Q: The target is UPF0235 protein D1222_01615 from Alphaproteobacteria, with this sequence: MRLSVRVTPNASADRIEDLTHDADGRPSLKVRVRAVPEKGKANVAVEALLAKALGLPKSAVKVVTGQASRTKGVDIETENGSAAARQIEEWMGDG

The starting antibody Fv is: VH: QVQLVQSGAEVKKPGASVKVSCKASGYILTIQPYHWVRQAPGQGLEWMGRILPGMYWIRYAPRLQDRVTMTRDTSTSTVYMELSSLRSEDTAVYYCARLGMHTEESYWGQGTTVTVSS VL: DVVMTQSPLSLPVTLGQPASISCKSSQSLLYSGGYWLLHWFQQRPGQSPRRLIYKGSNRSSGVPDRFSGSGSGTDFTLKISRVEAEDVGVYYCMQSVQKPYTFGQGTRLEIK

In silico complex, binder last:
Amino acid sequence: MRLSVRVTPNASADRIEDLTHDADGRPSLKVRVRAVPEKGKANVAVEALLAKALGLPKSAVKVVTGQASRTKGVDIETENGSAAARQIEEWMGDG
Amino acid sequence: QVQLVQSGAEVKKPGASVKVSCKASGYILTIQPYHWVRQAPGQGLEWMGRILPGMYWIRYAPRLQDRVTMTRDTSTSTVYMELSSLRSEDTAVYYCARLGMHTEESYWGQGTTVTVSS
Amino acid sequence: DVVMTQSPLSLPVTLGQPASISCKSSQSLLYSGGYWLLHWFQQRPGQSPRRLIYKGSNRSSGVPDRFSGSGSGTDFTLKISRVEAEDVGVYYCMQSVQKPYTFGQGTRLEIK
């Protein structure tokens, strides 16, 4: 499944902050990471943060679009109806 | 099974504050939303707000946002609701609940009676 | 706020007979993911609420199949096909499409 994520790099903490919406009303998860935005370091930090929050192995979470952008598409490899999938629905729908 | 155990009944005077605790037994407390719902005597249910304790992500009902504060202590698996400037109309049973809005999850605390009287 | 209106507010029923509770919202409860954010709760005397139905028509685990939810848009119904003594209590609908989340006024079900 794919998440839209708005990333603030070079922050004071690694944290999932809030839900926001784009101009089309689509939800995007606001995330802060300590990592700098360069050389994919922010992307790796986002992947690690989300994997930990969802109880998934790091390999299950990949930034697949927007690698150089603050707005990123993130693929989450998990089963339909899994605990991680339900948690993502609660995050993105409870906005 | 998840159990939510709330703090005991409270009697308060108008203008005081009350802080109700909700301790989750078992485990996964940090990634699930906890809601607070109250019920005045003989009345229906009112949603007060919710907290995601691990992310410290909070939403309050607008009618209460100036008087309600939700906090948590992840080391003790506890969420808190504090209501300030109490009025007689705040007399109610206060419930904490772990409710999924997109899933079936529904676990409720036993309720905490708060009585506000002069 | 989304206003949730239940009818009837008082529902005396003979044991073994069906019961039906209506819930109407002031706006559509459609979630962008293609389902209804409308839930039904039961509160037995002296107890905390419990959820019977989530997302319009899905029974929660452990809820008897005599309970069913239906509806769409702004009009929703909870049905009990054959009322039993343990069904006495107050029933609430709740919307979670927008904050603040809001409940109906409640329907008190009693055995006559």

Where is the site?

A: It spans the target's helix from Arg86 to Gly93, the tail residues Asp94 and Gly95, and strand residues between Ile16 and Leu29. Numbering runs sequentially along each chain. All structures and binding outcomes here are computed, not measured.

Q: What does heavy-chain Ile31Ala do in the first round?

A: Predicted binding is stronger, and this variant becomes the reference, the design to beat. The start has no reliable placement on the target, whereas Ala31, in CDR-H1, rests against target Gln87 and Trp91 and hydrogen-bonds to both through its backbone. Isoleucine, which branches close to the backbone, may fit awkwardly here.

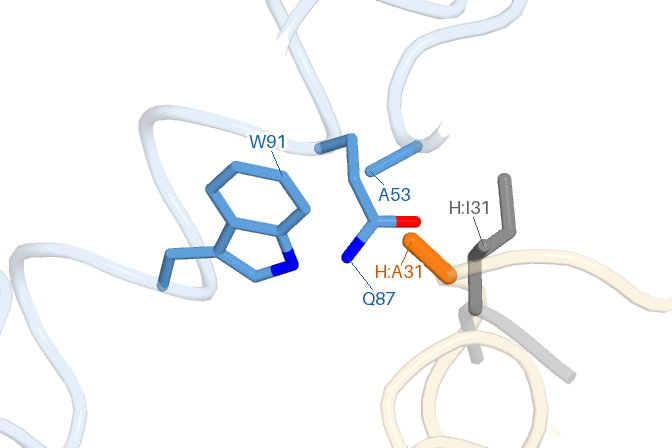
Heavy-chain Ile31Ala near target Ala53, Gln87 and Trp91, with the old side chain gray, the new one orange and target residues blue. Here and below, any dashes link polar atoms that lie close in one sampled model; only those that persist from model to model count as bonds in the text.

Q: What about heavy-chain Ala31Thr/Gly100Arg?

A: Predicted binding is much weaker. The reference has Ala31's contacts and a glancing touch from Gly100, in CDR-H3, to target Glu90; the variant cannot be placed reliably. Either threonine's branching or arginine's bulk could be responsible.

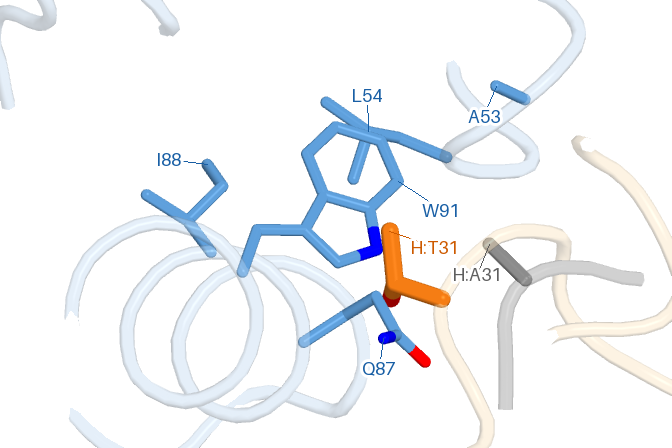
Heavy-chain Ala31Thr overlaid on the reference pose, with target Ala53, Leu54, Gln87, Ile88 and Trp91.

Q: And heavy-chain His102Tyr?

A: It weakens predicted binding. His102, in CDR-H3, lies against target Glu90 and Gly93, hydrogen-bonding to Glu90 through its own backbone and also to the backbone of Gly93. Tyrosine yields no trustworthy complex, perhaps because its longer ring cannot reproduce the Gly93 bond.

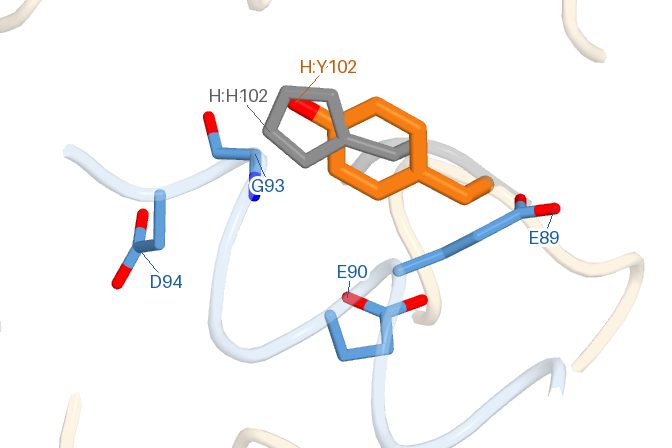
Heavy-chain His102Tyr with target Glu89, Glu90, Gly93 and Asp94.

Q: How does light-chain Tyr31Lys fare?

A: Binding is predicted to be weaker. This CDR-L1 tyrosine sits against target Gly93, and with lysine the docking becomes uncertain. Glycine leaves the backbone exposed, a surface that a flat ring probably covers better than a flexible, charged chain.

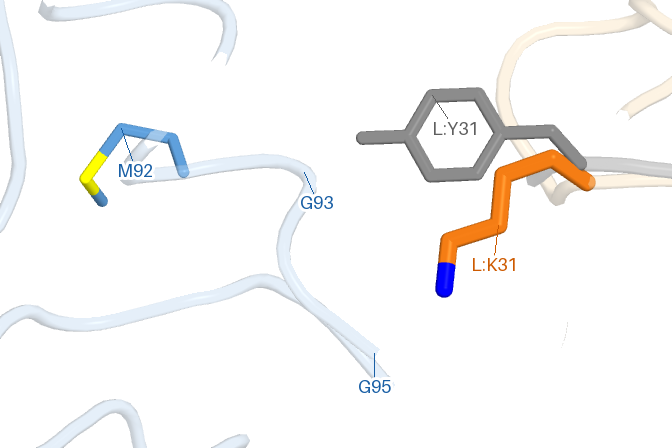
Light-chain Tyr31Lys overlaid on the reference pose, with target Met92, Gly93 and Gly95.

Q: What happens with heavy-chain Met101Lys/Glu105Asp?

A: The pair gives far weaker predicted binding. In the reference's CDR-H3, Met101's backbone hydrogen-bonds to target Glu90, and Glu105 grazes target Arg86. Lysine might seem suited to the acidic residues nearby, but no dependable pose emerges, and neither replacement can be blamed alone.

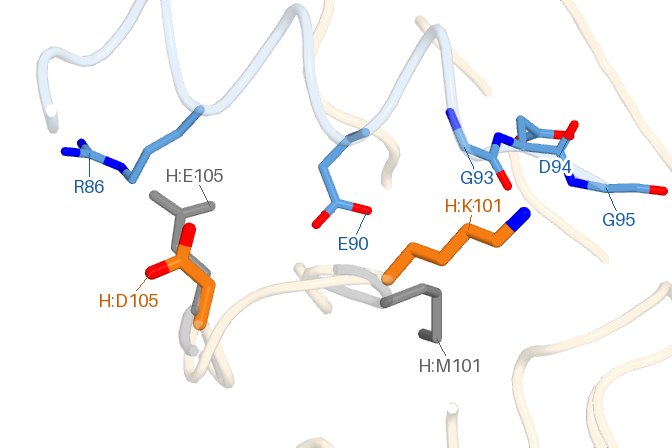
Heavy-chain Met101Lys/Glu105Asp overlaid on the reference pose, with target Arg86, Glu90, Gly93, Asp94 and Gly95.

Q: And heavy-chain Trp57His?

A: Predicted binding weakens. Trp57, in CDR-H2, spreads across target Glu17, Asp18, Leu19, Leu29 and Trp91, linking strands and helix. Histidine leaves the placement unresolved; it is probably too small and polar for this partly hydrophobic patch.

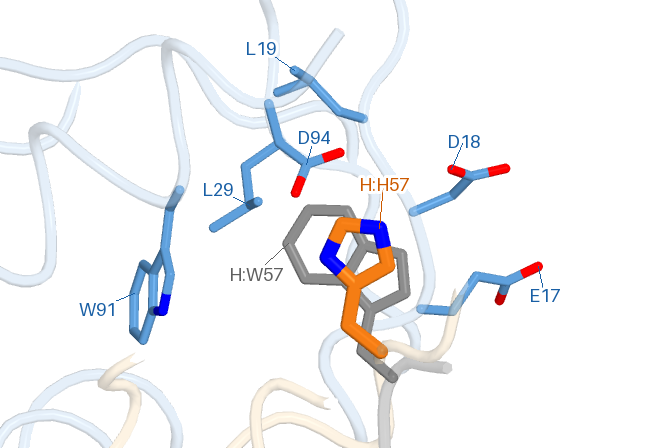
Heavy-chain Trp57His overlaid on the reference pose, with target Glu17, Asp18, Leu19, Leu29, Trp91 and Asp94.

Q: What does heavy-chain His102Ile do?

A: It makes predicted binding weaker. Isoleucine keeps the backbone bond to target Glu90 and lies against Glu89, Glu90 and Gly93, but lacks histidine's hydrogen bond to Gly93. Heavy-chain Gln32 also loses its backbone bond to target Gln87. These losses seem to outweigh new contacts elsewhere with target Glu90 and Asp94.

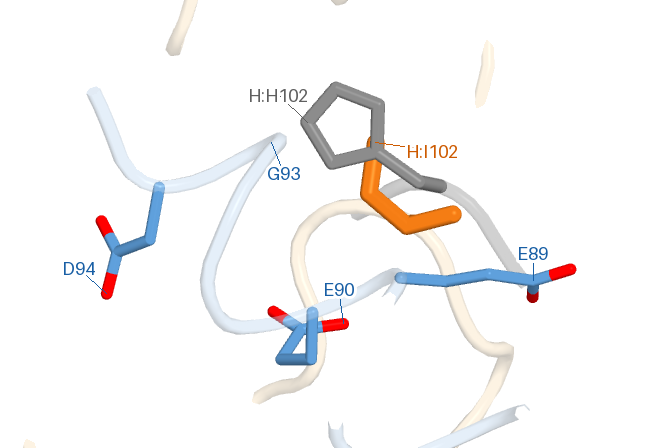
Heavy-chain His102Ile with target Glu89, Glu90, Gly93 and Asp94.

Q: How about heavy-chain Ala31Tyr?

A: Predicted binding is about the same, so alanine stays. Tyrosine still touches target Gln87 and Trp91 and reaches Ala53, but alanine's backbone bonds disappear. New hydrogen bonds elsewhere to the target's tail may compensate. Size alone is evidently no obstacle here.

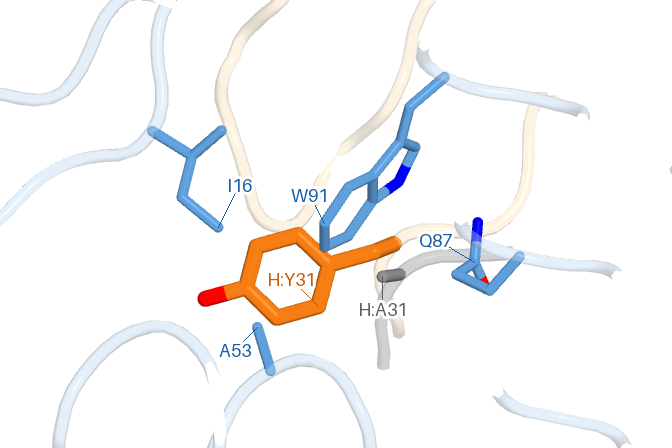
Heavy-chain Ala31Tyr with target Ile16, Ala53, Gln87 and Trp91.

Q: What comes of heavy-chain Ala31Gly/light-chain Ser32Tyr?

A: Predicted binding is much stronger, and both replacements enter the reference. Light-chain Ser32 has no consistent contact, whereas tyrosine extends CDR-L1 onto target Gly25, Arg26 and Pro27. Glycine gives up alanine's bonds and only brushes target Gln87.

The antibody also shifts. Heavy-chain Pro33, Met55 and Met101 now meet target Glu90, Ala53 and Asp94 respectively, while heavy-chain Gln32 loses its bonds to target Gln87, and heavy-chain Arg50 its salt bridge to Asp94. The added aromatic surface is a plausible cause of the gain, but this round does not separate the replacements.

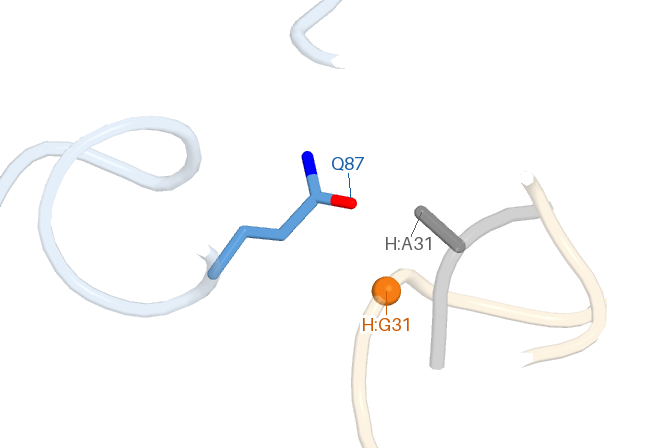
Heavy-chain Ala31Gly with target Gln87, the previous binder overlaid on the new pose.

Q: And light-chain Tyr101Leu?

A: Much weaker binding is predicted. This CDR-L3 tyrosine hydrogen-bonds to the backbone of target Gly95, while the shorter, nonpolar leucine makes no lasting contact. Heavy-chain Arg50 gains salt bridges, but other heavy-chain contacts go, including Met101's bond to target Glu90. Tyrosine's hydroxyl probably helps anchor the tail.

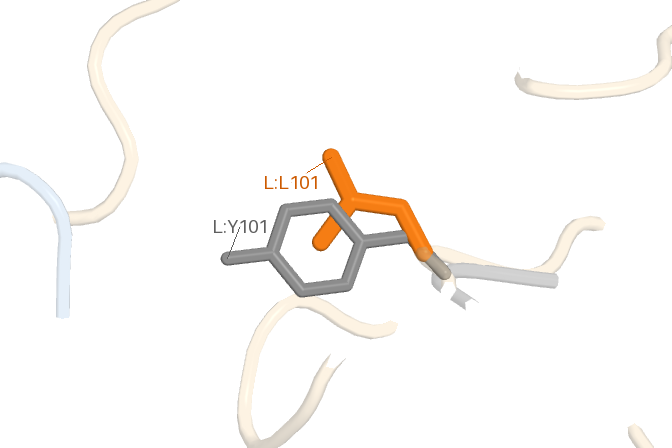
Light-chain Tyr101Leu, the reference overlaid on the new pose, with no target residue near enough to draw.

Q: What about heavy-chain Arg59His?

A: Predicted binding is essentially unchanged, and the reference keeps arginine. At this CDR-H2 position, a salt bridge to target Asp18 becomes a hydrogen bond, suggesting that a polar partner can suffice without a full charge.

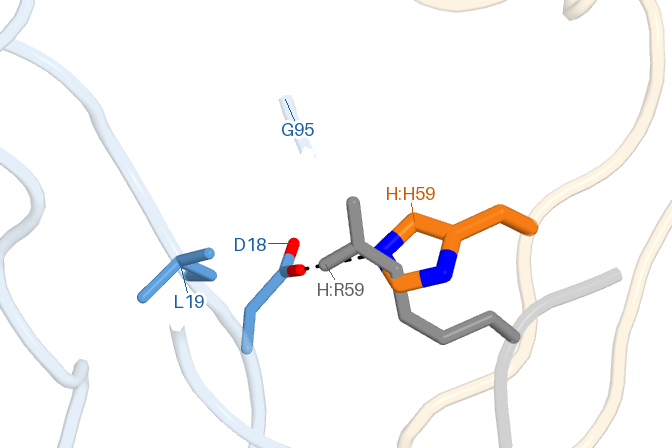
Heavy-chain Arg59His with target Asp18, Leu19 and Gly95.

Q: How does light-chain Tyr32Asp turn out?

A: Its predicted binding is weaker. Aspartate loses the ring's contacts with target Gly25, Arg26 and Pro27 and finds no stable partner. The pose moves, adding backbone bonds at heavy-chain Gly31 but separating heavy-chain Met101 and His102 from target Asp94. This supports a contribution from the tyrosine itself.

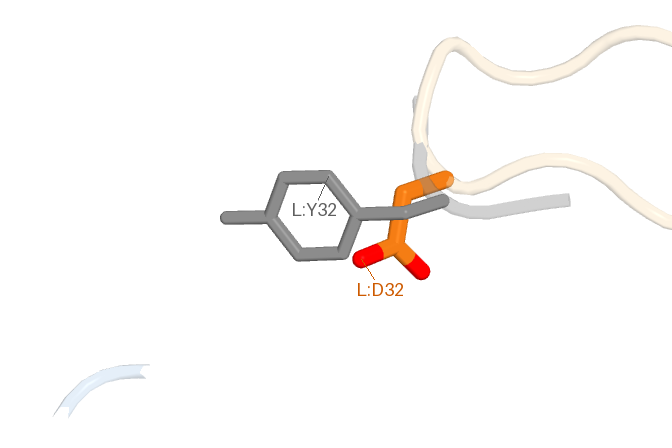
Light-chain Tyr32Asp, the reference overlaid on the new pose, with no target residue near enough to draw.

Q: And light-chain Tyr31Leu?

A: Predicted binding becomes far weaker. In the current reference, Tyr31 nestles against target His21 and Met92 through Gly95, hydrogen-bonding to His21 and the backbones of Met92 and Asp94. Leucine retains only the Gly93 contact. Taken with the lysine result, this suggests that both ring and hydroxyl matter.

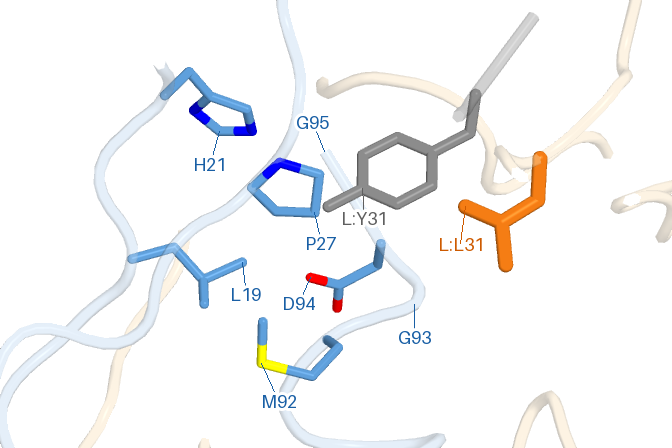
Light-chain Tyr31Leu with target Leu19, His21, Pro27 and Met92 through Gly95.

Q: What does heavy-chain Trp57Asp/His102Phe do?

A: It greatly weakens predicted binding, leaving no credible pose. In the reference, Trp57 covers target Ile16, Asp18, Leu19, Leu29 and Trp91, while His102 hydrogen-bonds to target Glu90, Gly93 and Asp94. Aspartate would put negative charge near Asp18, and phenylalanine's ring lacks hydrogen-bonding groups, so either or both may be at fault.

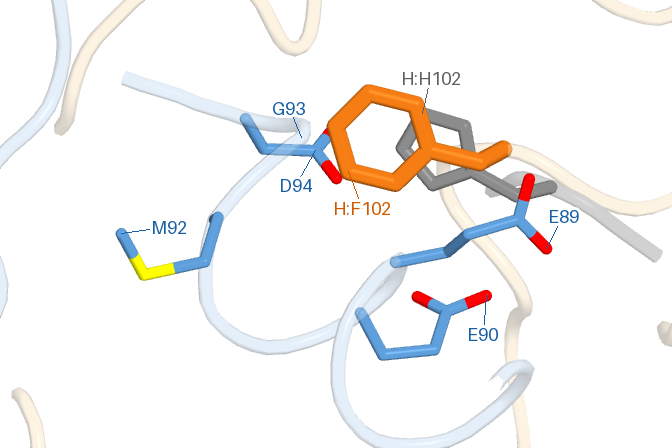
Heavy-chain His102Phe overlaid on the reference pose, with target Glu89, Glu90, Met92, Gly93 and Asp94.

Q: How about heavy-chain Thr103Ser?

A: Predicted binding is stronger, and serine joins the reference. Either residue at this CDR-H3 position only skims target Glu90, so local contacts do not explain the gain. Elsewhere, heavy-chain Arg50 gains a salt bridge to target Asp18, and heavy-chain Trp57 and Arg59 bond to the backbones of target Ile16 and Asp94 respectively, although some packing is lost.

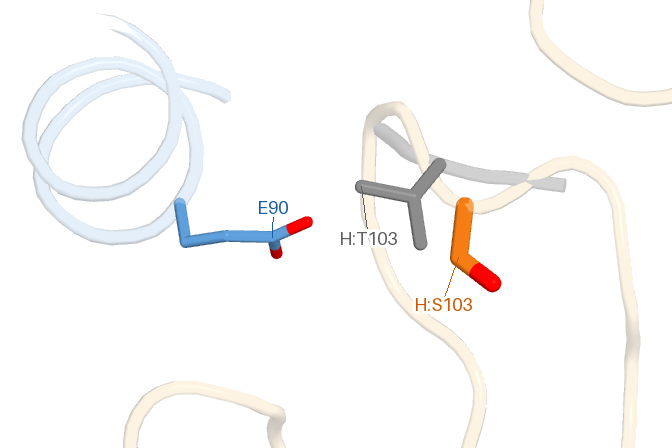
Heavy-chain Thr103Ser with target Glu90.

Q: Which design ranks best overall?

A: The one carrying heavy-chain Ile31Gly/Thr103Ser and light-chain Ser32Tyr, whose predicted binding is much stronger than the start's, with a confidently modelled interface. Its sequence is: VH: QVQLVQSGAEVKKPGASVKVSCKASGYILTGQPYHWVRQAPGQGLEWMGRILPGMYWIRYAPRLQDRVTMTRDTSTSTVYMELSSLRSEDTAVYYCARLGMHSEESYWGQGTTVTVSS VL: DVVMTQSPLSLPVTLGQPASISCKSSQSLLYYGGYWLLHWFQQRPGQSPRRLIYKGSNRSSGVPDRFSGSGSGTDFTLKISRVEAEDVGVYYCMQSVQKPYTFGQGTRLEIK

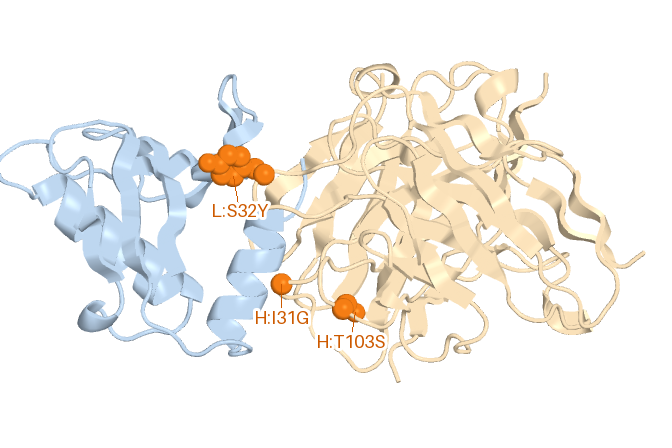
The whole final complex, with the target pale blue, the binder pale orange and side chains that differ from the start as orange spheres.

Q: What does this target want from a binder?

A: The predictions favor aromatic residues that can also hydrogen-bond. Heavy-chain Trp57 covers the patch around target Ile16, Leu29 and Trp91. Light-chain Tyr31 and Tyr101 hold the target's tail, and light-chain Tyr32 covers target Gly25 through Pro27.

The acidic surface suits polar partners: heavy-chain His102 and the backbone of Met101 around target Glu89 and Glu90, and heavy-chain Arg50 and Arg59 against target Asp18 and Asp94, with histidine tolerated at 59. Heavy-chain position 31 accommodates glycine, alanine or tyrosine, and 103 does better with serine than threonine.

The predictions disfavor isoleucine at heavy-chain 31, exchanging heavy-chain His102 for tyrosine or isoleucine, shrinking heavy-chain Trp57, and giving up any of those light-chain tyrosines for a nonaromatic side chain.